Student: The target is the tail assembly chaperone from Actinomycetes: MALLSKDQITAADDRKWEDVPVPEWGGTVRLLGMSGTERNAYQSSLVVLGHDGKPQRMNMADQLAKLVAKCLVGEDYERLFTDKEVKALGAKNGAVLERLGKIAQRLSGLRKEDMEDAEGKSEPTPSDASTTG

The starting antibody Fv is: VH: EVQLQESGPSLVKPSQTLSLTCSVTGDSVTSTLWSWIRKFPGNKLEYMGYISSKGNAYYHPSLKSRISITRDTSKNQHYLQLSSVTTEDTATYYCANSSLEYWGEGTLVTVSA VL: DIVLTQSPATLSVTPGDSVSLSCRASQSVTNNLHWYQQKSHESPRLLIKYATELLSGIPSRFSGSGSGTDFTLSINSVETEDFGMYFCQQSRQRIKTFGGGTKLEIK

Structure prediction before any mutation:
Amino acid sequence: MALLSKDQITAADDRKWEDVPVPEWGGTVRLLGMSGTERNAYQSSLVVLGHDGKPQRMNMADQLAKLVAKCLVGEDYERLFTDKEVKALGAKNGAVLERLGKIAQRLSGLRKEDMEDAEGKSEPTPSDASTTG
Amino acid sequence: EVQLQESGPSLVKPSQTLSLTCSVTGDSVTSTLWSWIRKFPGNKLEYMGYISSKGNAYYHPSLKSRISITRDTSKNQHYLQLSSVTTEDTATYYCANSSLEYWGEGTLVTVSA
Amino acid sequence: DIVLTQSPATLSVTPGDSVSLSCRASQSVTNNLHWYQQKSHESPRLLIKYATELLSGIPSRFSGSGSGTDFTLSINSVETEDFGMYFCQQSRQRIKTFGGGTKLEIK
Repeated sequence: MALLSKDQITAADDRKWEDVPVPEWGGTVRLLGMSGTERNAYQSSLVVLGHDGKPQRMNMADQLAKLVAKCLVGEDYERLFTDKEVKALGAKNGAVLERLGKIAQRLSGLRKEDMEDAEGKSEPTPSDASTTG
Repeated sequence: EVQLQESGPSLVKPSQTLSLTCSVTGDSVTSTLWSWIRKFPGNKLEYMGYISSKGNAYYHPSLKSRISITRDTSKNQHYLQLSSVTTEDTATYYCANSSLEYWGEGTLVTVSA
Repeated sequence: DIVLTQSPATLSVTPGDSVSLSCRASQSVTNNLHWYQQKSHESPRLLIKYATELLSGIPSRFSGSGSGTDFTLSINSVETEDFGMYFCQQSRQRIKTFGGGTKLEIK
């Protein structure tokens, strides 16, 4: 198998998507997996400053709504909810958001443990490759 | 009911830019994505790309250096431009909606000296 | 890049025959496989969406089956208006691809 060129890598359509029935909402929605840039932005957004000024993780309900908002798209693969509209999405049925969030995780290559970690101190700083070992 | 109609020149010289218009009625050009497809002699269909409801275009990798899809929301039209054409670009060009359920009638474009 | 291979390239039949047309994908498209008919001088007509869903107004003699990589369009008792080209199309990627087509012609 020959190695891919830069042009072939750039041109490849590598983002996965899936149409998901949501009977609770009376229809079907589309989820598009995040790009690498979007995934990094999402993961960075999960760390917020606490009252003591130290980093802490966003609560699980807010994490889930933000994840779904990043992935929920229309027929044209454009996001239906912006980052500023996450609260409106978070007001929807929690079981539905959890179901959609699991699919969004799979499409985006996110580990479930990273989504549910409440400790908030897994920093991918200068020792990034060594922290997994 | 959604209706689409392609328009533009039927003959284009090699090295020139092919320019086509798709006029949309019964729906807004901003409501969903709109596609361009072409059919070559010999019955080969090629999806060329689309323009999204927000005006963002996405193209087939083999055409990316030569293709442009744009729109004019006030005229409810979207446009195809294909630069540096050769005789191999001779085809019937169609526009279609997001699900590829509604197609225009198609317009034959011949690239010939 | 998902390649769709249709077989046979040409299928010659007599009206009343039942036929099956094959579409094979180079990788799984799940159920994101659609079937079109195109007669001479006409635009493609969507017959079946999502492998099995017959569009409104399409005769019930048409049916689709399959998932993943292997798909079949079946026509039970071909009628004279059914002759023409048939294409499969995948929507698993944002850039769609079409099969090379099967020509259904009168024997």

Tutor: Every structure and binding outcome here is computed, not measured in an experiment.

Student: Numbering each chain sequentially, heavy-chain Ser53 hydrogen-bonds to target Asp76, and light-chain Arg92 to target Trp17. How does heavy-chain S53H + light-chain R92W stack up against the starting design?

Tutor: Far behind it in predicted binding, with no reliable pose. Two bulky rings may crowd those hydrogen bonds, but either mutation could be responsible.

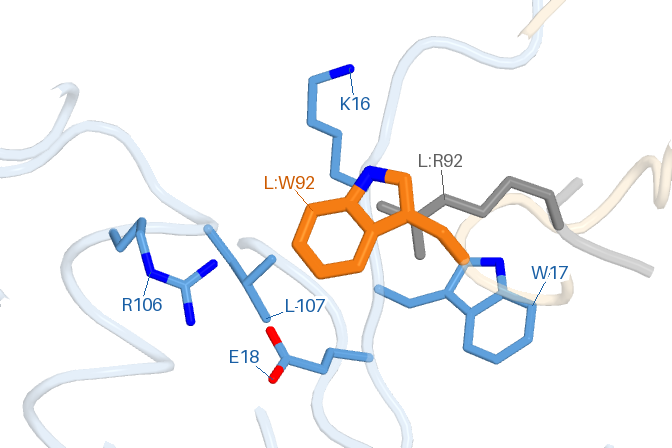
Light-chain R92W near target Trp17, with the old side chain gray, the new one orange and target residues blue. The close-ups each come from a single predicted structure, whose polar contacts are dashed; some don't hold up in repeat predictions, and the text doesn't count them.

Student: Heavy-chain Leu33 rests against target Asp76 and Tyr77, while light-chain Tyr50 grazes target Asp19. Can I order heavy-chain L33I + light-chain Y50I without worrying about losing binding?

Tutor: No, predicted binding drops, and the pose is uncertain. Isoleucine branches close to the backbone and may fit poorly at either site.

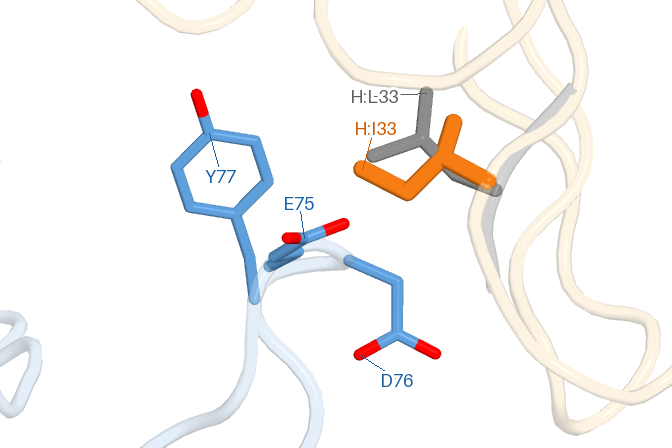
Heavy-chain L33I near target Asp76 and Tyr77, overlaid on the earlier pose.

Student: Heavy-chain Lys54 lies against target Glu78, and heavy-chain Asn56 hydrogen-bonds to it. Would K54S + N56R disrupt binding?

Tutor: Yes, predicted binding suffers, and no convincing pose emerges. Moving the positive charge may not compensate for disturbing both contacts.

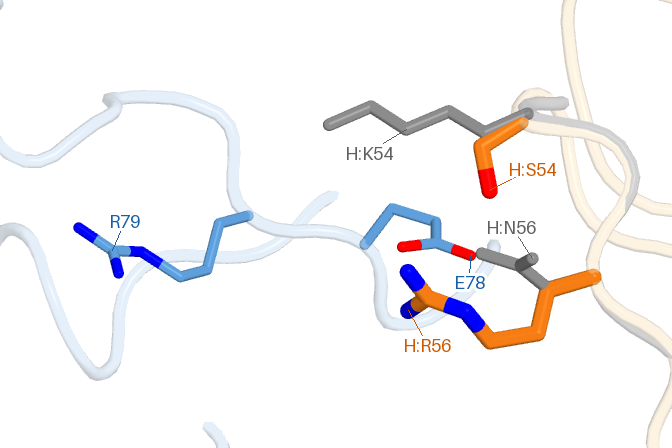
Heavy-chain K54S + N56R near target Glu78 and Arg79, overlaid on the earlier pose.

Student: Heavy-chain Tyr58 hydrogen-bonds to target Asp13. Quick sanity check on heavy-chain L33P + Y58D, which also replaces the leucine against target Asp76 and Tyr77: gain, loss, or wash?

Tutor: A predicted loss, with the placement unresolved. Proline could distort the loop, and aspartate could be repelled by this acidic surface.

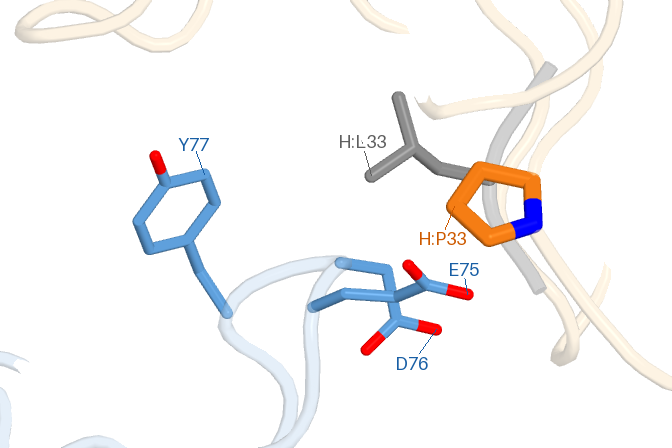
Heavy-chain L33P near target Glu75, Asp76 and Tyr77.

Student: Heavy-chain Leu33 and Ser53 both touch target Asp76. How does L33H + S53H alter recognition?

Tutor: Predicted recognition worsens sharply. There is no dependable pose to inspect, but two rigid rings may be too much around one aspartate.

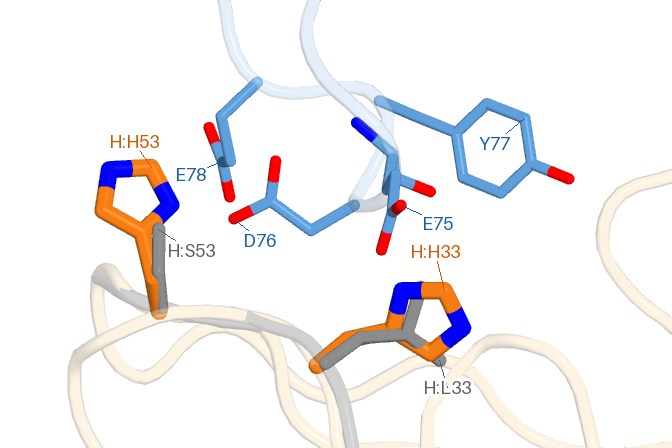
Heavy-chain L33H + S53H near target Glu75 through Glu78, overlaid on the earlier pose.

Student: Heavy-chain Thr32 hydrogen-bonds to target Glu75, and light-chain Ser91 brushes target Trp17 and Tyr77. Up, down, or flat after heavy-chain T32K + light-chain S91R?

Tutor: Predicted binding is far down, without a settled pose. Positive charge sounds suitable for an acidic target, but these long side chains may lack room.

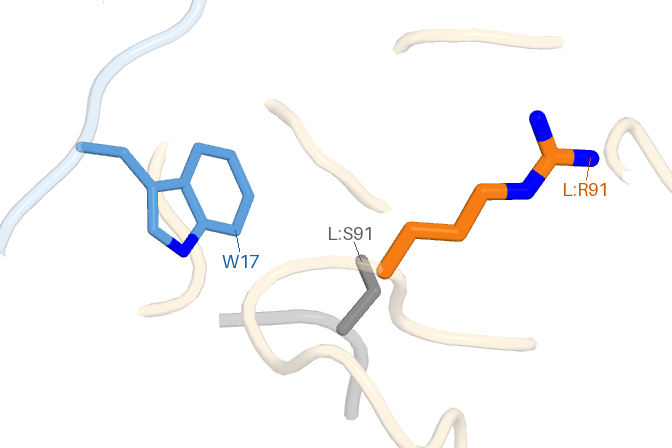
Light-chain S91R near target Trp17.

Student: Back to heavy-chain Leu33, against target Asp76 and Tyr77. How does L33M alone stack up?

Tutor: Ahead in predicted binding, so it becomes the working design. Methionine keeps the Asp76 contact, and light-chain Arg94 now leans on target Asp13. However, heavy-chain Met33 and Tyr50 and light-chain Lys96 lose their hold on target Tyr77, and heavy-chain Tyr58 loses its bond to Asp13. The contacts don't explain the gain, though an unbranched, flexible side chain may fit more easily.

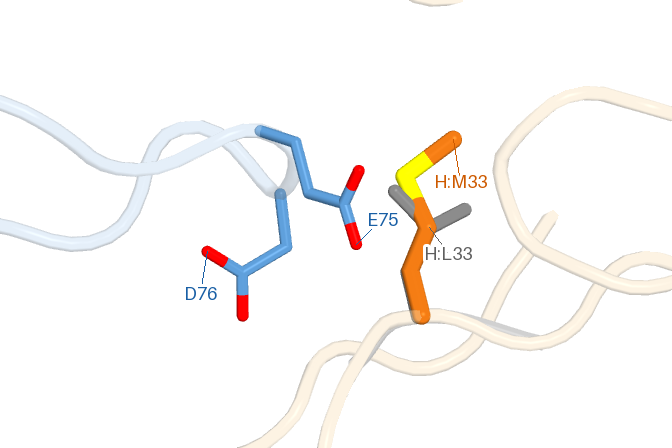
Heavy-chain L33M near target Glu75 and Asp76, with the old binder overlaid on the new pose.

Student: Heavy-chain Tyr50 now only skims target Asp76 and Tyr77. Can I order Y50F without losing binding?

Tutor: Yes, binding is predicted to hold steady. Phenylalanine skims the same residues, suggesting the hydroxyl adds little in this pose. The working design keeps tyrosine.

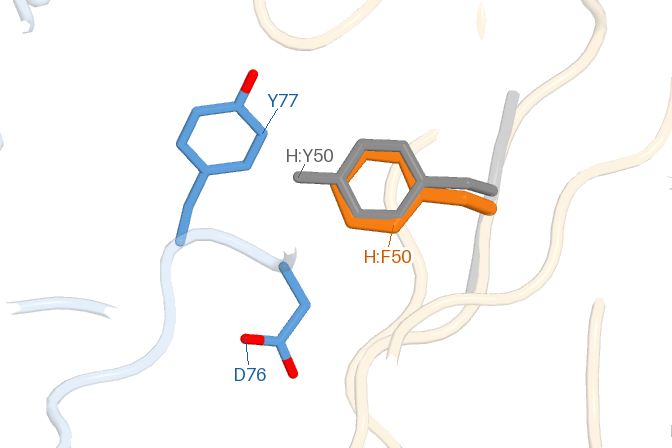
Heavy-chain Y50F near target Asp76 and Tyr77.

Student: Heavy-chain Met33 sits against target Asp76. Would M33K disrupt binding?

Tutor: Yes, severely in the prediction, leaving no trustworthy pose. Lysine is also long and flexible, so its charge is the likely problem. Even beside an aspartate, shielding a charge from water can cost more than pairing it returns.

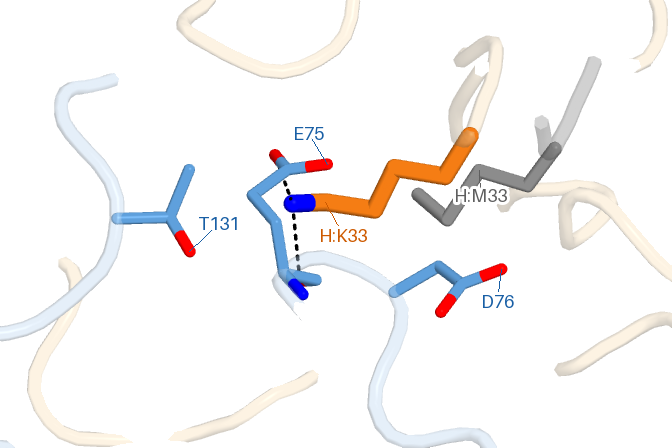
Heavy-chain M33K near target Glu75 and Asp76.

Student: Heavy-chain Ser53 still hydrogen-bonds to target Asp76, while light-chain Asn31 has no lasting contact. Heavy-chain S53K + light-chain N31L: gain, loss, or wash?

Tutor: A large predicted loss, with no clear pose. Lysine may not replace serine's hydrogen bonding, or leucine may unsettle its own loop. This variant can't separate the two.

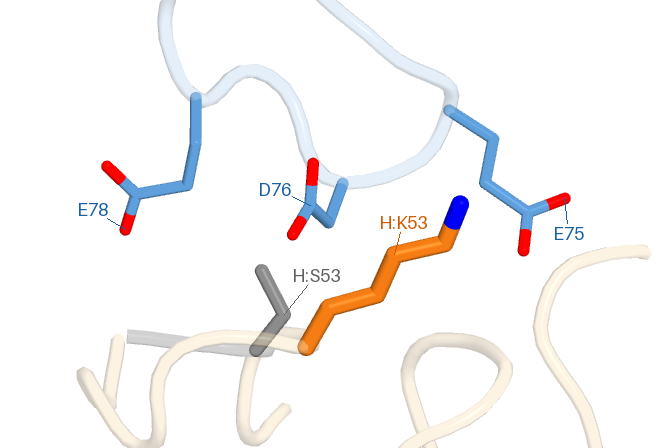
Heavy-chain S53K near target Glu75, Asp76 and Glu78.

Student: How does heavy-chain Y50H + S53N alter recognition? It replaces the tyrosine skimming target Asp76 and Tyr77, and the serine bonded to Asp76.

Tutor: Predicted recognition is much worse, and the pose is unreliable. Both replacements can hydrogen-bond, but perhaps not at the distances and angles this target loop needs.

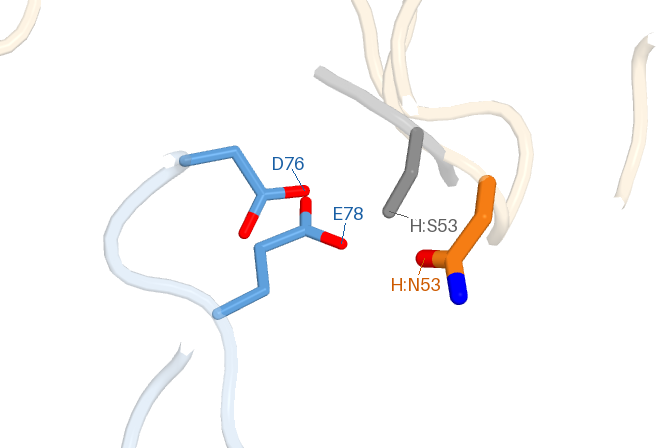
Heavy-chain S53N near target Asp76 and Glu78.

Student: Heavy-chain Lys54 lies along target Glu78. Up, down, or flat after K54R?

Tutor: Flat, as predicted binding goes. Arginine keeps that contact and adds a hydrogen bond to the backbone of target Arg79, with no evident benefit. Either long, positive side chain seems adequate, and lysine stays.

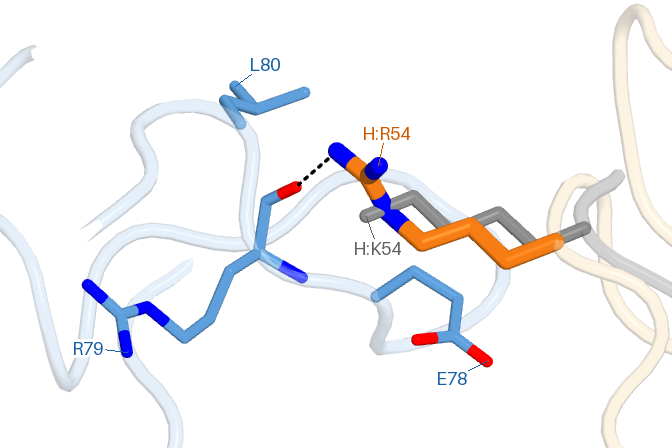
Heavy-chain K54R near target Glu78, Arg79 and Leu80.

Student: Light-chain Thr30 has no persistent contact, and light-chain Asn32 just reaches target Trp17. How does T30E + N32Y stack up against the working design?

Tutor: Far ahead in predicted binding, and both mutations carry forward. Tyr32 packs against target Trp17 and Asp19 and hydrogen-bonds to Asp19, although light-chain Arg94 loses its backbone bond to target Asp13. A ring tipped with a hydroxyl plausibly suits this strand's aromatic and acidic pair. Glu30 makes no stable contact, but neither mutation is tested alone.

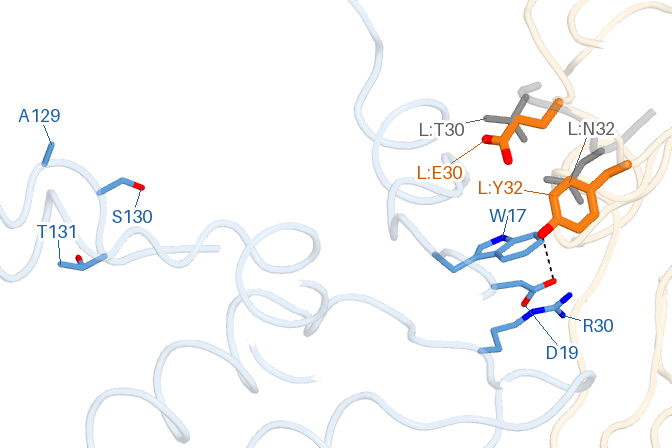
Light-chain T30E + N32Y near target Trp17, Asp19 and Arg30.

Student: Heavy-chain Met33 touches target Asp76, and light-chain Tyr32 covers target Trp17 and Asp19. Can I order heavy-chain M33L + light-chain Y32N without losing binding?

Tutor: No, predicted binding falls steeply. Leucine still touches Asp76, and light-chain Arg94 regains its bond to target Asp13, but asparagine loses Asp19 and hardly meets Trp17. Light-chain Glu30 evidently can't sustain the gain alone. That points toward Tyr32, although the methionine is lost too.

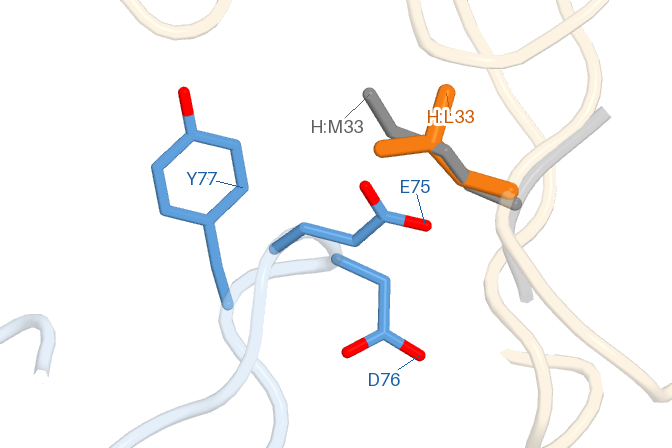
Heavy-chain M33L near target Glu75, Asp76 and Tyr77.

Student: Light-chain Arg92 packs against and hydrogen-bonds to target Trp17. Light-chain Arg94 touches target Asp13 and Tyr77, close to the like-charged target Arg15. Would R92L + R94L disrupt binding?

Tutor: Yes, the predicted disruption is large. Leu92 retains only the bond from its own backbone to Trp17, and Leu94 only the Tyr77 contact. Losing arginine's reach and hydrogen bonding probably outweighs any relief from repulsion.

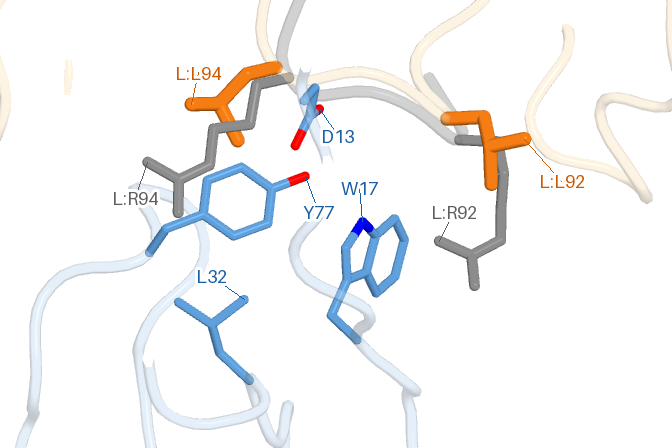
Light-chain R92L + R94L near target Asp13, Trp17 and Tyr77.

Student: Heavy-chain Ser53 hydrogen-bonds to target Asp76, and light-chain Gln93 brushes target Tyr77. Heavy-chain S53R + light-chain Q93K: gain, loss, or wash?

Tutor: A predicted gain, and both join the working design. Arg53 keeps its backbone bond to Asp76, adds packing and a salt bridge there, and hydrogen-bonds to the backbone of target Glu78 and Arg79. Lys93 bonds to the backbone of target Asp13.

The pose also shifts. Heavy-chain Met33 reaches target Glu75, heavy-chain Tyr50 packs against Asp76 and bonds to its backbone, and heavy-chain Pro61 leaves target Ala11.

Arginine's long, forked side chain may bridge groups that histidine, lysine and asparagine cannot. But every mutation at heavy-chain 53 comes with a partner, so the credit remains uncertain.

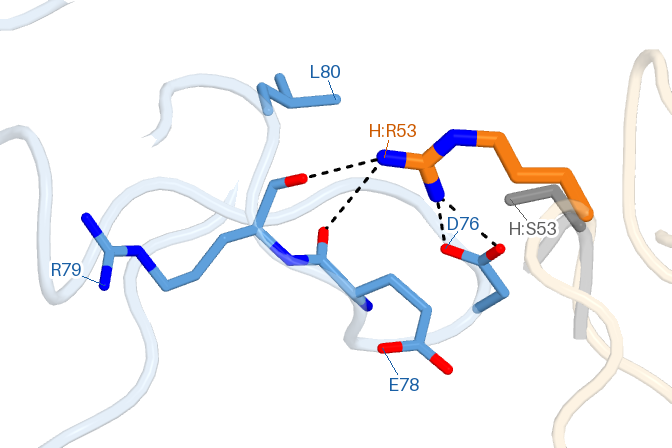
Heavy-chain S53R near target Asp76, Glu78, Arg79 and Leu80.

Student: Which design is best overall?

Tutor: The one with heavy-chain L33M + S53R and light-chain T30E + N32Y + Q93K. Its predicted binding is far better than the start's, and its modelled interface is confident: VH: EVQLQESGPSLVKPSQTLSLTCSVTGDSVTSTMWSWIRKFPGNKLEYMGYISRKGNAYYHPSLKSRISITRDTSKNQHYLQLSSVTTEDTATYYCANSSLEYWGEGTLVTVSA VL: DIVLTQSPATLSVTPGDSVSLSCRASQSVENYLHWYQQKSHESPRLLIKYATELLSGIPSRFSGSGSGTDFTLSINSVETEDFGMYFCQQSRKRIKTFGGGTKLEIK

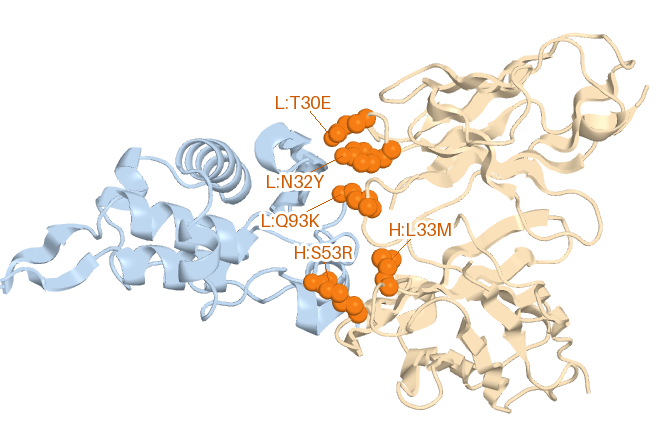
The final complex, with the target pale blue, the binder pale orange and the mutated side chains as orange spheres.

Student: So what does this target want from a binder?

Tutor: The predictions favor gripping two patches. The target's acidic loop, Glu75 through Glu78, is held mainly by the heavy chain. It suits compact hydrogen-bonding residues like Thr32, Ser52, Asn56 and Ser98, with flexible, uncharged methionine at 33. The best design has arginine at 53, while lysine or arginine serves at 54. Tyrosine and phenylalanine tie at 50, though only before the pose shifts and the tyrosine gains a hydrogen bond.

The second patch, target Asp13, Trp17 and Asp19, meets the light chain. Here the predictions favor tyrosine at 32 and long, positive side chains at 92 through 94.

Avoid lysine at heavy-chain 33, and replacing both light-chain Arg92 and Arg94 with leucine. On evidence from paired mutations only, be wary of isoleucine, proline or histidine at heavy-chain 33, and histidine, lysine or asparagine at heavy-chain 53. Positive charge appears to help only where its shape and reach fit the target.